# Designing a minibinder for a plasmid stabilization protein

The target is a plasmid stabilization protein from Campylobacterales.

Target sequence: MRIRRSSRFENELGEIIDYIAKDKKSAAKAFNRNLQSAIEKLIEHPSKGRLSEDGYRELVHKGYTVPYLIDDEVILILGIFNQNEWKQK

Starting binder sequence: MTEEEKRDAEIGKRVISTLERVLAAVPPKTARDIQSRVNAMMGIKNIRNGAKTKDDLRHAVRFYAGKPPEFIAELRRLLA

A model of the two together, with the target as the first chain:
Amino acid sequence: MRIRRSSRFENELGEIIDYIAKDKKSAAKAFNRNLQSAIEKLIEHPSKGRLSEDGYRELVHKGYTVPYLIDDEVILILGIFNQNEWKQK
Amino acid sequence: MTEEEKRDAEIGKRVISTLERVLAAVPPKTARDIQSRVNAMMGIKNIRNGAKTKDDLRHAVRFYAGKPPEFIAELRRLLA
């Protein structure tokens, strides 16, 4: 099993990292490191995330949701979002 | 409310309607279909959660992968 990250995930993660880094750069680096580690652990436990009605799975990490799909031997990371992102603005 | 703000609010309602029609038209069968549905759901959420300007709306719907071409064309017209 290997992980492939969608362009949506890469762009959304970059925006989250930039948002955190405006407050504290070390927190942004730690967030990215810990998130990538949680995603890599899906190789060992691909069915860990909750199965949605649409057939994709959801990994929850530090208040963020990472939708992903198991497609043959590839774990496709579809995006990343925070349900409460706009409430704090 | 300015005339521009009123126009942008109406555009936002139409963009949400278009994304909802994507969800109705694209069943969750293939990985591409599922990506398109995730993109549509996130777009709707971002707009409802506070996208105000036309630039906000363009940002909320910037991922077109897997959308049927007619919906892509409609979004581009709305956000031109």
């Amino acid at each position: 099993m290997r992980i492939r990250r969608s362009s949506r995930f890469e762009n959304e993660l970059g925006e989250i990292i930039d948002y955190i880094a405006k407050d504290k750069k070390s927190a942004a680096k730690a967030f990215n490191r810990n998130l990538q580690s949680a995603i890599e652990k899906l190789i060992e436990h691909p069915s860990k995330g909750r199965l949605s009605e649409d057939g994709y799975r959801e990994l929850v990490h530090k208040g963020y949701t990472v939708p992903y799909l198991i497609d043959d031997e590839v774990i496709l990371i579809l995006g990343i979002f925070n349900q409460n992102e706009w409430k704090q603005k | 409310m300015t005339e521009e703000e009123k126009r942008d609010a109406e555009i936002g309602k139409r963009v949400i309607s278009t994304l909802e029609r994507v969800l109705a038209a694209v069943p969750p069968k293939t990985a591409r279909d599922i990506q398109s549905r995730v993109n549509a759901m996130m777009g709707i959420k971002n707009i409802r959660n506070g996208a105000k300007t036309k630039d906000d709306l363009r940002h909320a719907v910037r991922f077109y992968a897997g959308k049927p071409p007619e919906f892509i064309a409609e979004l581009r017209r709305l956000l031109a």

None of these binders has been made or tested, so every structure and effect on binding is a computed prediction.

## Trial 1: Val38→Tyr

What happens when Val38, in the binder's second helix, becomes tyrosine? The mutation is predicted to improve binding greatly. Valine reaches only the target's Tyr56, whereas tyrosine also lies against the target's Arg8, Pro67 and Leu78. The ring probably fills space that valine leaves empty, outweighing losses elsewhere, such as a hydrogen bond from the binder's Gln35. This design becomes the template, the running best on which further mutations are made.

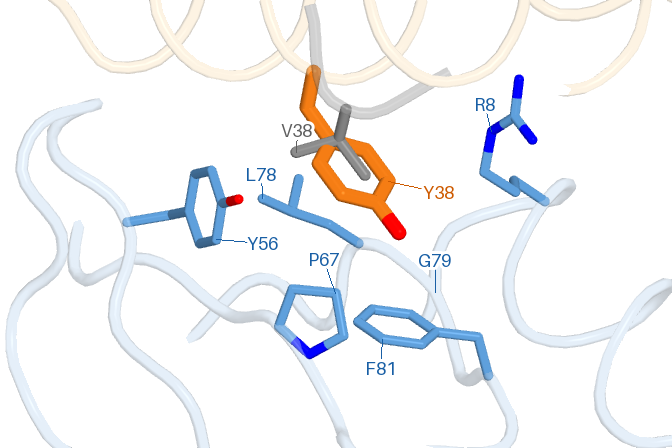
Val38→Tyr, with the old side chain in gray, the new one in orange, and target residues including Arg8, Tyr56, Pro67 and Leu78 in blue. Dashes in these pictures mark polar contacts in a single prediction; the text goes by what most predictions agree on, which may be fewer bonds.

## Trial 2: Met42→Glu + Lys45→Leu

How does the second helix take Met42→Glu + Lys45→Leu? The pair is expected to hurt. Glu42 touches the target's Arg8 as methionine does, but brings a negative charge near the target's Glu12. Leu45 trades lysine's contact with the target's Trp86 for one with Lys89. Repulsion and the lost tryptophan contact are both plausible costs, and the template stays.

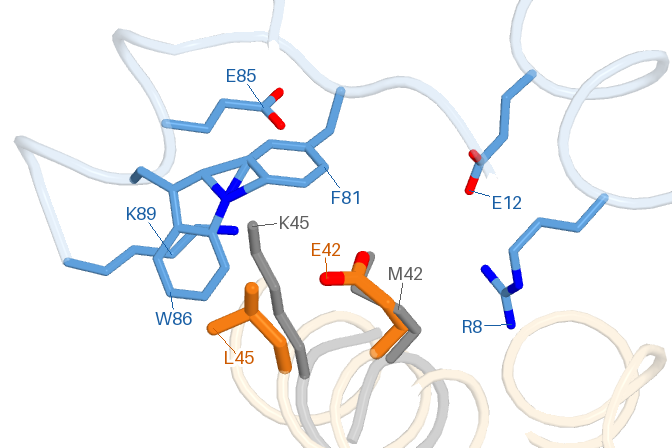
Met42→Glu + Lys45→Leu, with the target's Arg8, Glu12, Trp86 and Lys89.

## Trial 3: Ala31→Gly + Phe63→Ile

What about Ala31→Gly in the second helix, with Phe63→Ile in a loop? They are predicted to be strongly deleterious and are discarded. Alanine rests on the target's Leu69 and Asp71, while glycine only grazes the surface. Phenylalanine covers the target's Ser7, Arg8 and Asn11, while isoleucine finds no lasting partner. The binder also shifts on the target, perhaps because it loses support at both sites.

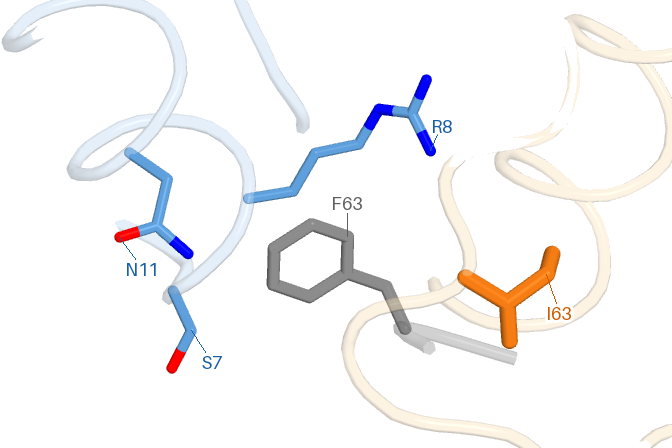
Phe63→Ile, with the target's Ser7, Arg8 and Asn11.

## Trial 4: Ser36→Thr + Met41→Lys

Do Ser36→Thr + Met41→Lys, both in the second helix, change anything? Together they are expected to help. Position 36 has no stable contact before or after. Methionine merely lies against the target's Asp54, whereas lysine forms a salt bridge with it, and the binder's Asn46 and Asp56 now reach the target's Trp86. Charge pairing is a likely explanation, though it is not tested alone. Both mutations enter the template.

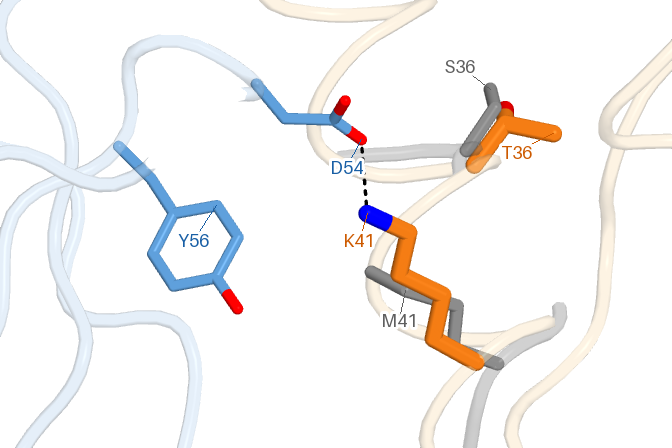
Ser36→Thr + Met41→Lys, with the target's Asp54 and Tyr56.

## Trial 5: His59→Glu

What does His59→Glu do in the third helix? It is predicted to be neutral. Histidine leans on the target's Lys87; glutamate forms a salt bridge there but also approaches the target's negatively charged Glu15. Salt bridges from the binder's Asp56 and Arg62 disappear, so gains and losses may cancel. The template keeps histidine.

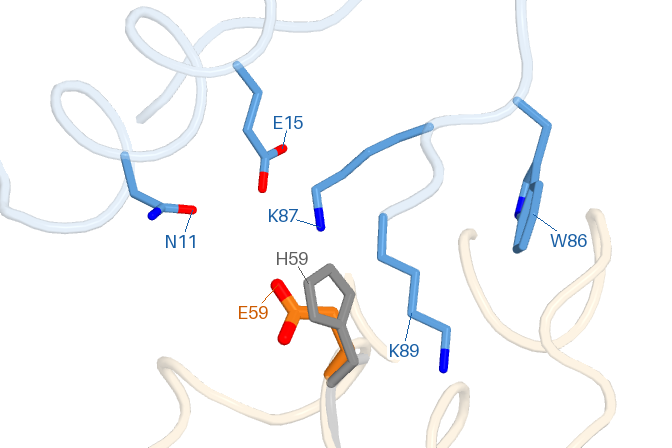
His59→Glu, with the target's Glu15, Trp86 and Lys87.

## Trial 6: Lys45→Arg + His59→Tyr

And if the second and third helices receive Lys45→Arg + His59→Tyr? The combination is predicted to improve binding. Where lysine only brushes the target's Phe81, arginine settles against it and hydrogen-bonds to the target's backbone at Asn82, Gln83 and Glu85. Its broad, donor-rich tip suits exposed loop carbonyls. Tyr59 keeps histidine's contact with the target's Lys87, adds Trp86 and hydrogen-bonds to Glu15. Either could supply the gain, and both are carried forward.

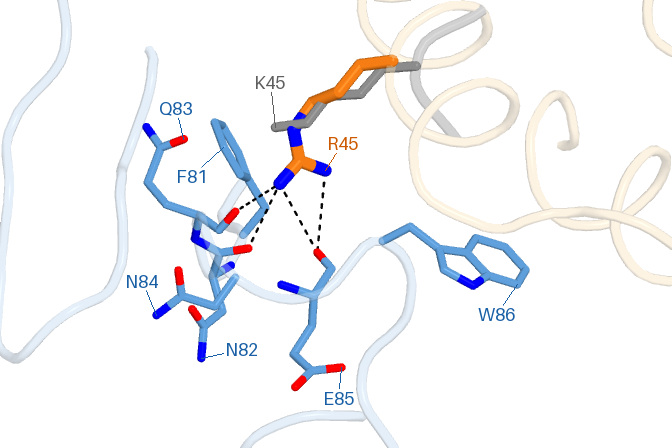
Lys45→Arg, with the target's loop from Phe81 to Trp86.

## Trial 7: Gly12→Ala + Tyr59→Lys

How does Gly12→Ala in the first helix fare with Tyr59→Lys? Binding is predicted to suffer, so neither is kept. Position 12 stays clear of the target. Lys59 forms a salt bridge with the target's Glu15 but gives up the ring's packing against Glu15, Trp86 and Lys87. A charge pair seems a poor exchange for that broad contact.

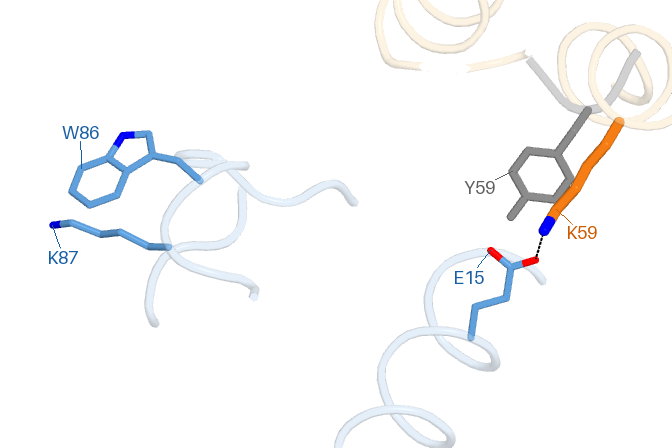
Tyr59→Lys, with the target's Glu15, Trp86 and Lys87.

## Trial 8: Arg76→Lys

Does Arg76→Lys in the fourth helix matter? It is expected to make no real difference. The charge is preserved, and neither side chain engages the target. Arginine remains in the template.

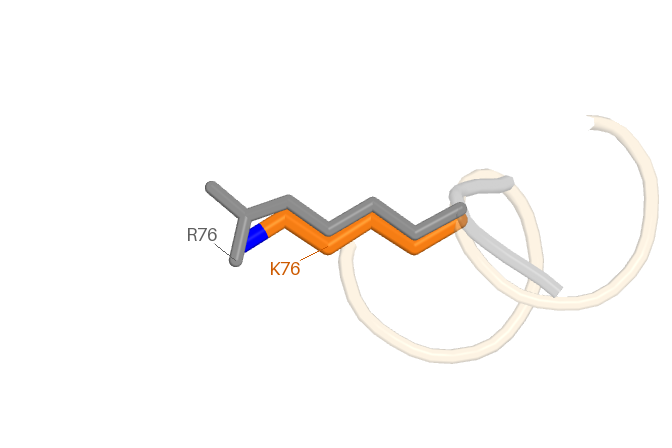
Arg76→Lys, with no target residue near enough to draw.

## Trial 9: Val26→Ile + Lys67→Phe

What follows from the loop mutations Val26→Ile + Lys67→Phe? They are predicted to be beneficial and join the template. The contacts do not explain why: neither position holds on to the target before or after, and the binder's Arg62 even moves near the target's like-charged Arg8. Larger nonpolar side chains might steady the binder's own fold, but that is conjecture.

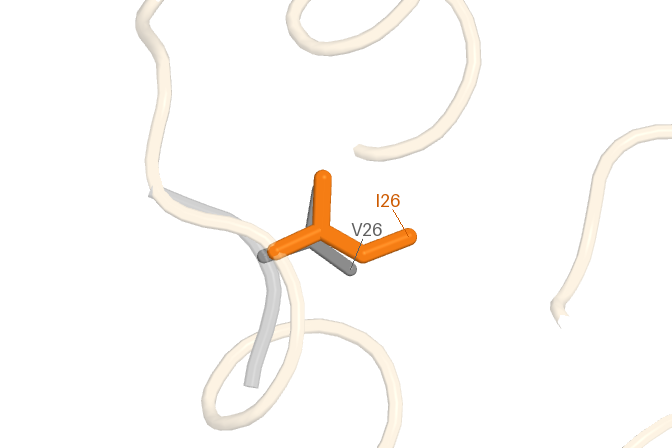
Val26→Ile, with no target residue near enough to draw.

## Trial 10: Arg37→Ala + Asp56→Glu

What is the effect of Arg37→Ala in the second helix with Asp56→Glu in the third? The pair is predicted to impair binding and is dropped. Alanine gives up arginine's salt bridge with the target's Asp54 and scarcely reaches the target's Tyr56. Glu56 rests on the target's Trp86 just as aspartate does. The missing bridge is the likelier cause, although the binder's Pro28 and Ala31 also lose contacts.

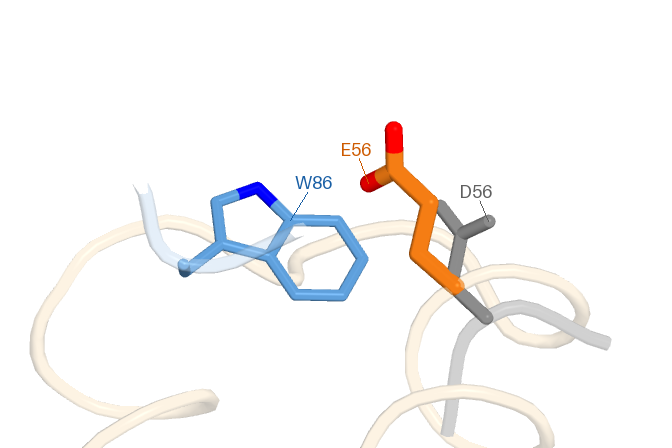
Asp56→Glu, with the target's Trp86.

## Trial 11: Arg37→Ile + Asp56→Tyr

What if the same positions take Arg37→Ile + Asp56→Tyr? This is expected to hurt badly. Isoleucine touches the target's Asp54 but cannot pair with its charge. The new tyrosine leaves the target's Trp86 and hydrogen-bonds to Arg8, while the binder's Arg45 and Tyr59 lose hydrogen bonds. The bulky ring may unsettle its neighbors, compounding the lost salt bridge. The template is unchanged.

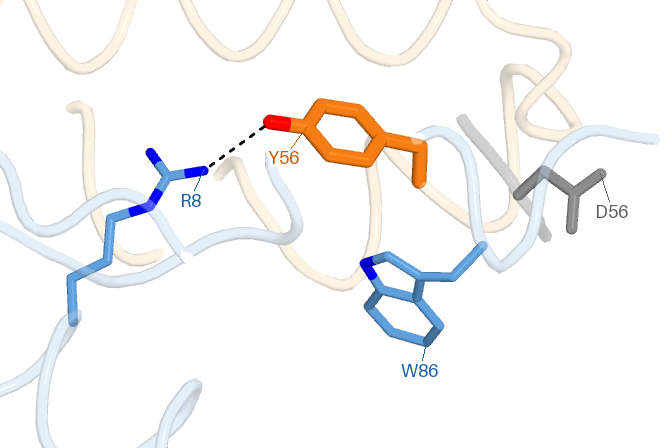
Asp56→Tyr, with the target's Arg8 and Trp86.

## Trial 12: Gln35→Glu + Ala73→Glu

How do Gln35→Glu in the second helix and Ala73→Glu in the fourth affect binding? Their predicted effect is neutral, and they are not adopted. Glutamate, similar in shape to glutamine, keeps the contact with the target's Leu78, suggesting that shape counts for more than charge here. Position 73 has no regular target partner in either form.

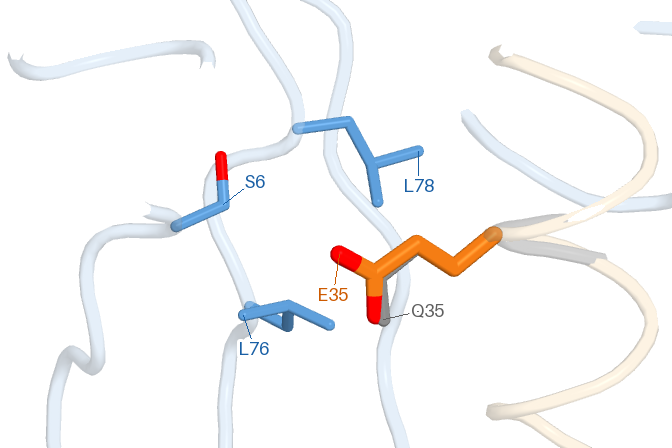
Gln35→Glu, with the target's Ser6, Leu76 and Leu78.

## Trial 13: Lys41→Arg + Met42→Leu

What comes of Lys41→Arg + Met42→Leu in the second helix? They are predicted to be deleterious, so the template stands. Arg41 retains the salt bridge with the target's Asp54, and Leu42 still meets the target's Arg8 and Phe81. These contacts give no explanation, but the binder's Pro28 loses the target's Asp54 and its Arg45 loses the bond to the target's Glu85. The new shapes may alter how the helix sits.

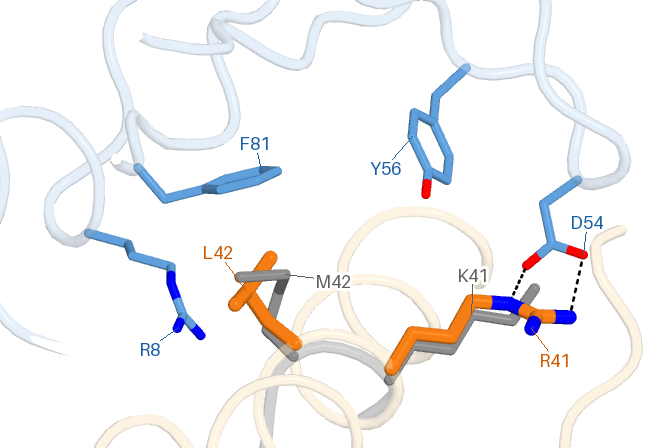
Lys41→Arg + Met42→Leu, with the target's Arg8, Asp54, Tyr56 and Phe81.

## Trial 14: Pro28→Tyr + Arg45→Tyr

What do tyrosines do at Pro28, in a loop, and Arg45, in the second helix? They are expected to hurt and are left out. Tyr28 preserves proline's contact with the target's Asp54 and adds a hydrogen bond. Tyr45, however, bonds only to the target's Gln83 backbone, losing Phe81, Asn82 and Glu85. A hydroxyl probably cannot replace arginine's spread of donors, though removing proline may also loosen the binder's loop.

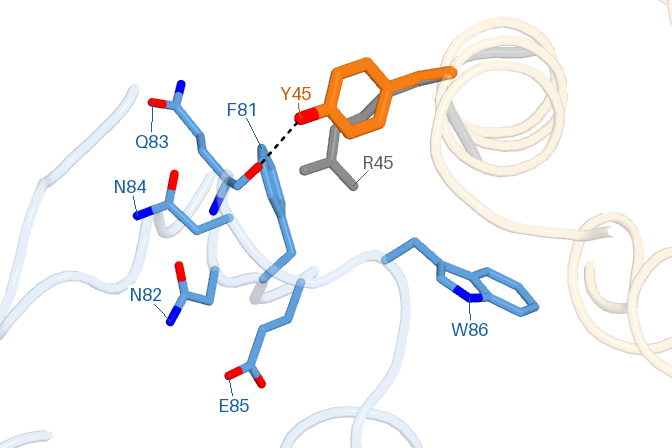
Arg45→Tyr, with the target's loop from Phe81 to Trp86.

## Trial 15: Tyr38→Val

How does the present template respond to Tyr38→Val? The reversal is predicted to impair binding. Valine keeps the target's Tyr56 but lets go of Pro67 and Leu78, and the binder's Ala31 loses its partners too. This single mutation agrees with the first trial that the ring fits better, and tyrosine stays.

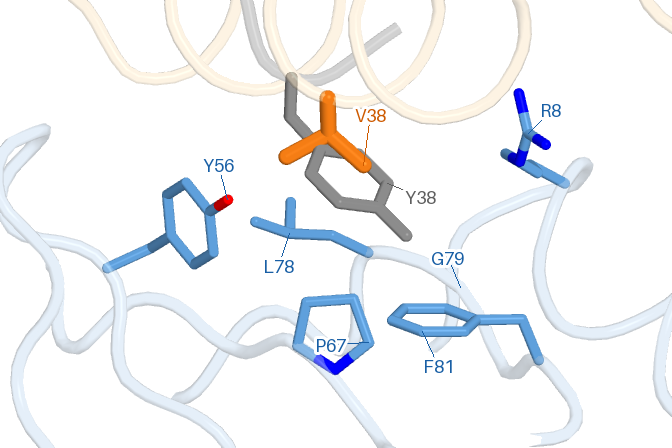
Tyr38→Val, with the target's Tyr56, Pro67 and Leu78.

## Trial 16: Asn49→Asp + Phe63→Asn

Where does Asn49→Asp in the second helix lead when combined with Phe63→Asn? A large loss of binding is predicted, and both are set aside. Position 49 only skims the target's Trp86 either way. Phenylalanine lies across the target's Arg8 and Asn11, whereas asparagine hardly reaches Arg8. Alongside the isoleucine variant, this points to a need for a broad ring, though neither trial changes position 63 alone.

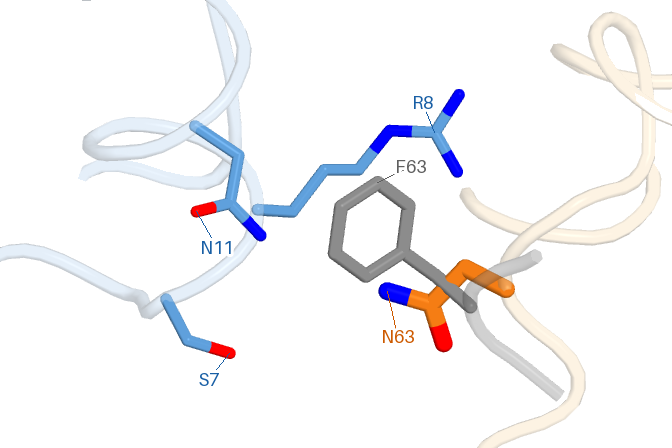
Phe63→Asn, with the target's Ser7, Arg8 and Asn11.

## Trial 17: Gly50→Tyr

What happens with Gly50→Tyr, in the loop after the second helix? It is predicted to be deleterious and is not retained. Glycine lightly touches the target's Trp86, while tyrosine makes no sustained contact, and the binder's Arg45 loses its bonds to the target's Gln83 and Glu85. The loop may depend on backbone angles that glycine adopts more easily.

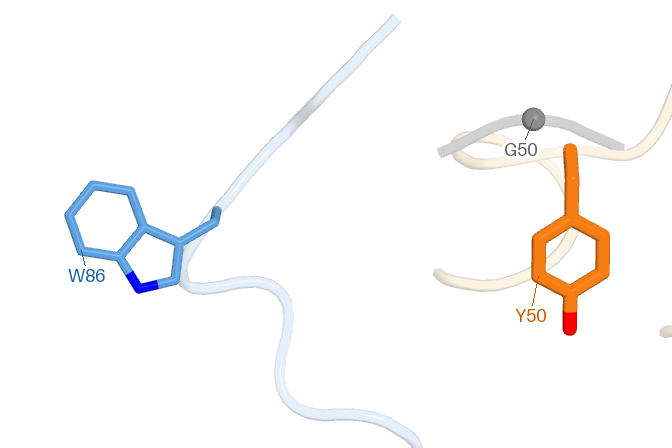
Gly50→Tyr, with the target's Trp86.

## What this target wants from a binder

The best design is the template from trial 9, carrying Val26→Ile + Ser36→Thr + Val38→Tyr + Met41→Lys + Lys45→Arg + His59→Tyr + Lys67→Phe. It is predicted to bind far better than the starting design, with a confidently modelled interface.

Final binder sequence: MTEEEKRDAEIGKRVISTLERVLAAIPPKTARDIQTRYNAKMGIRNIRNGAKTKDDLRYAVRFYAGFPPEFIAELRRLLA

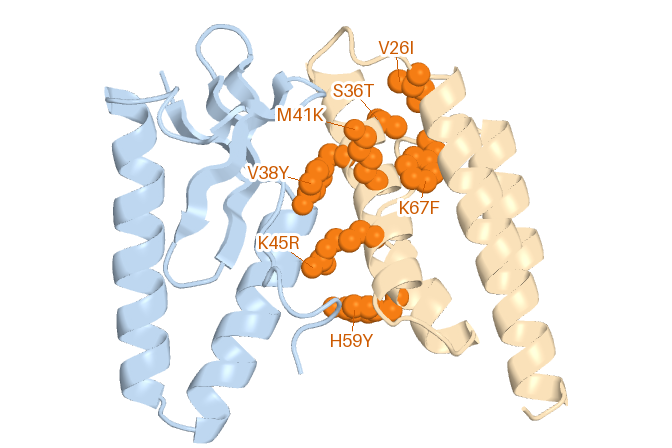
The final complex, with the target in pale blue, the binder in pale orange, and side chains that differ from the start as orange spheres.

The predictions favor aromatic rings at binder positions 38, 59 and 63. Tyr38, the best-isolated case, covers the target's Tyr56, Pro67 and Leu78. Tyr59 spans the target's Glu15, Trp86 and Lys87, and Phe63 lies on its Arg8 and Asn11. They also favor positive charge from the binder's Arg37 and Lys41 beside the target's Asp54, and Arg45 as a hydrogen-bond donor to the target's backbone at Asn82, Gln83 and Glu85. Small Ala31, flexible Met42 and Gly50 appear worth keeping in the binder, as do Ile26 and Phe67, whose joint benefit remains unexplained.

The predictions argue against shrinking those rings, removing the charge at binder position 37, placing acid near the target's Glu12, or adding bulk at binder positions 50 and 56. Most of this evidence comes from paired mutations, so the share of any one residue is uncertain.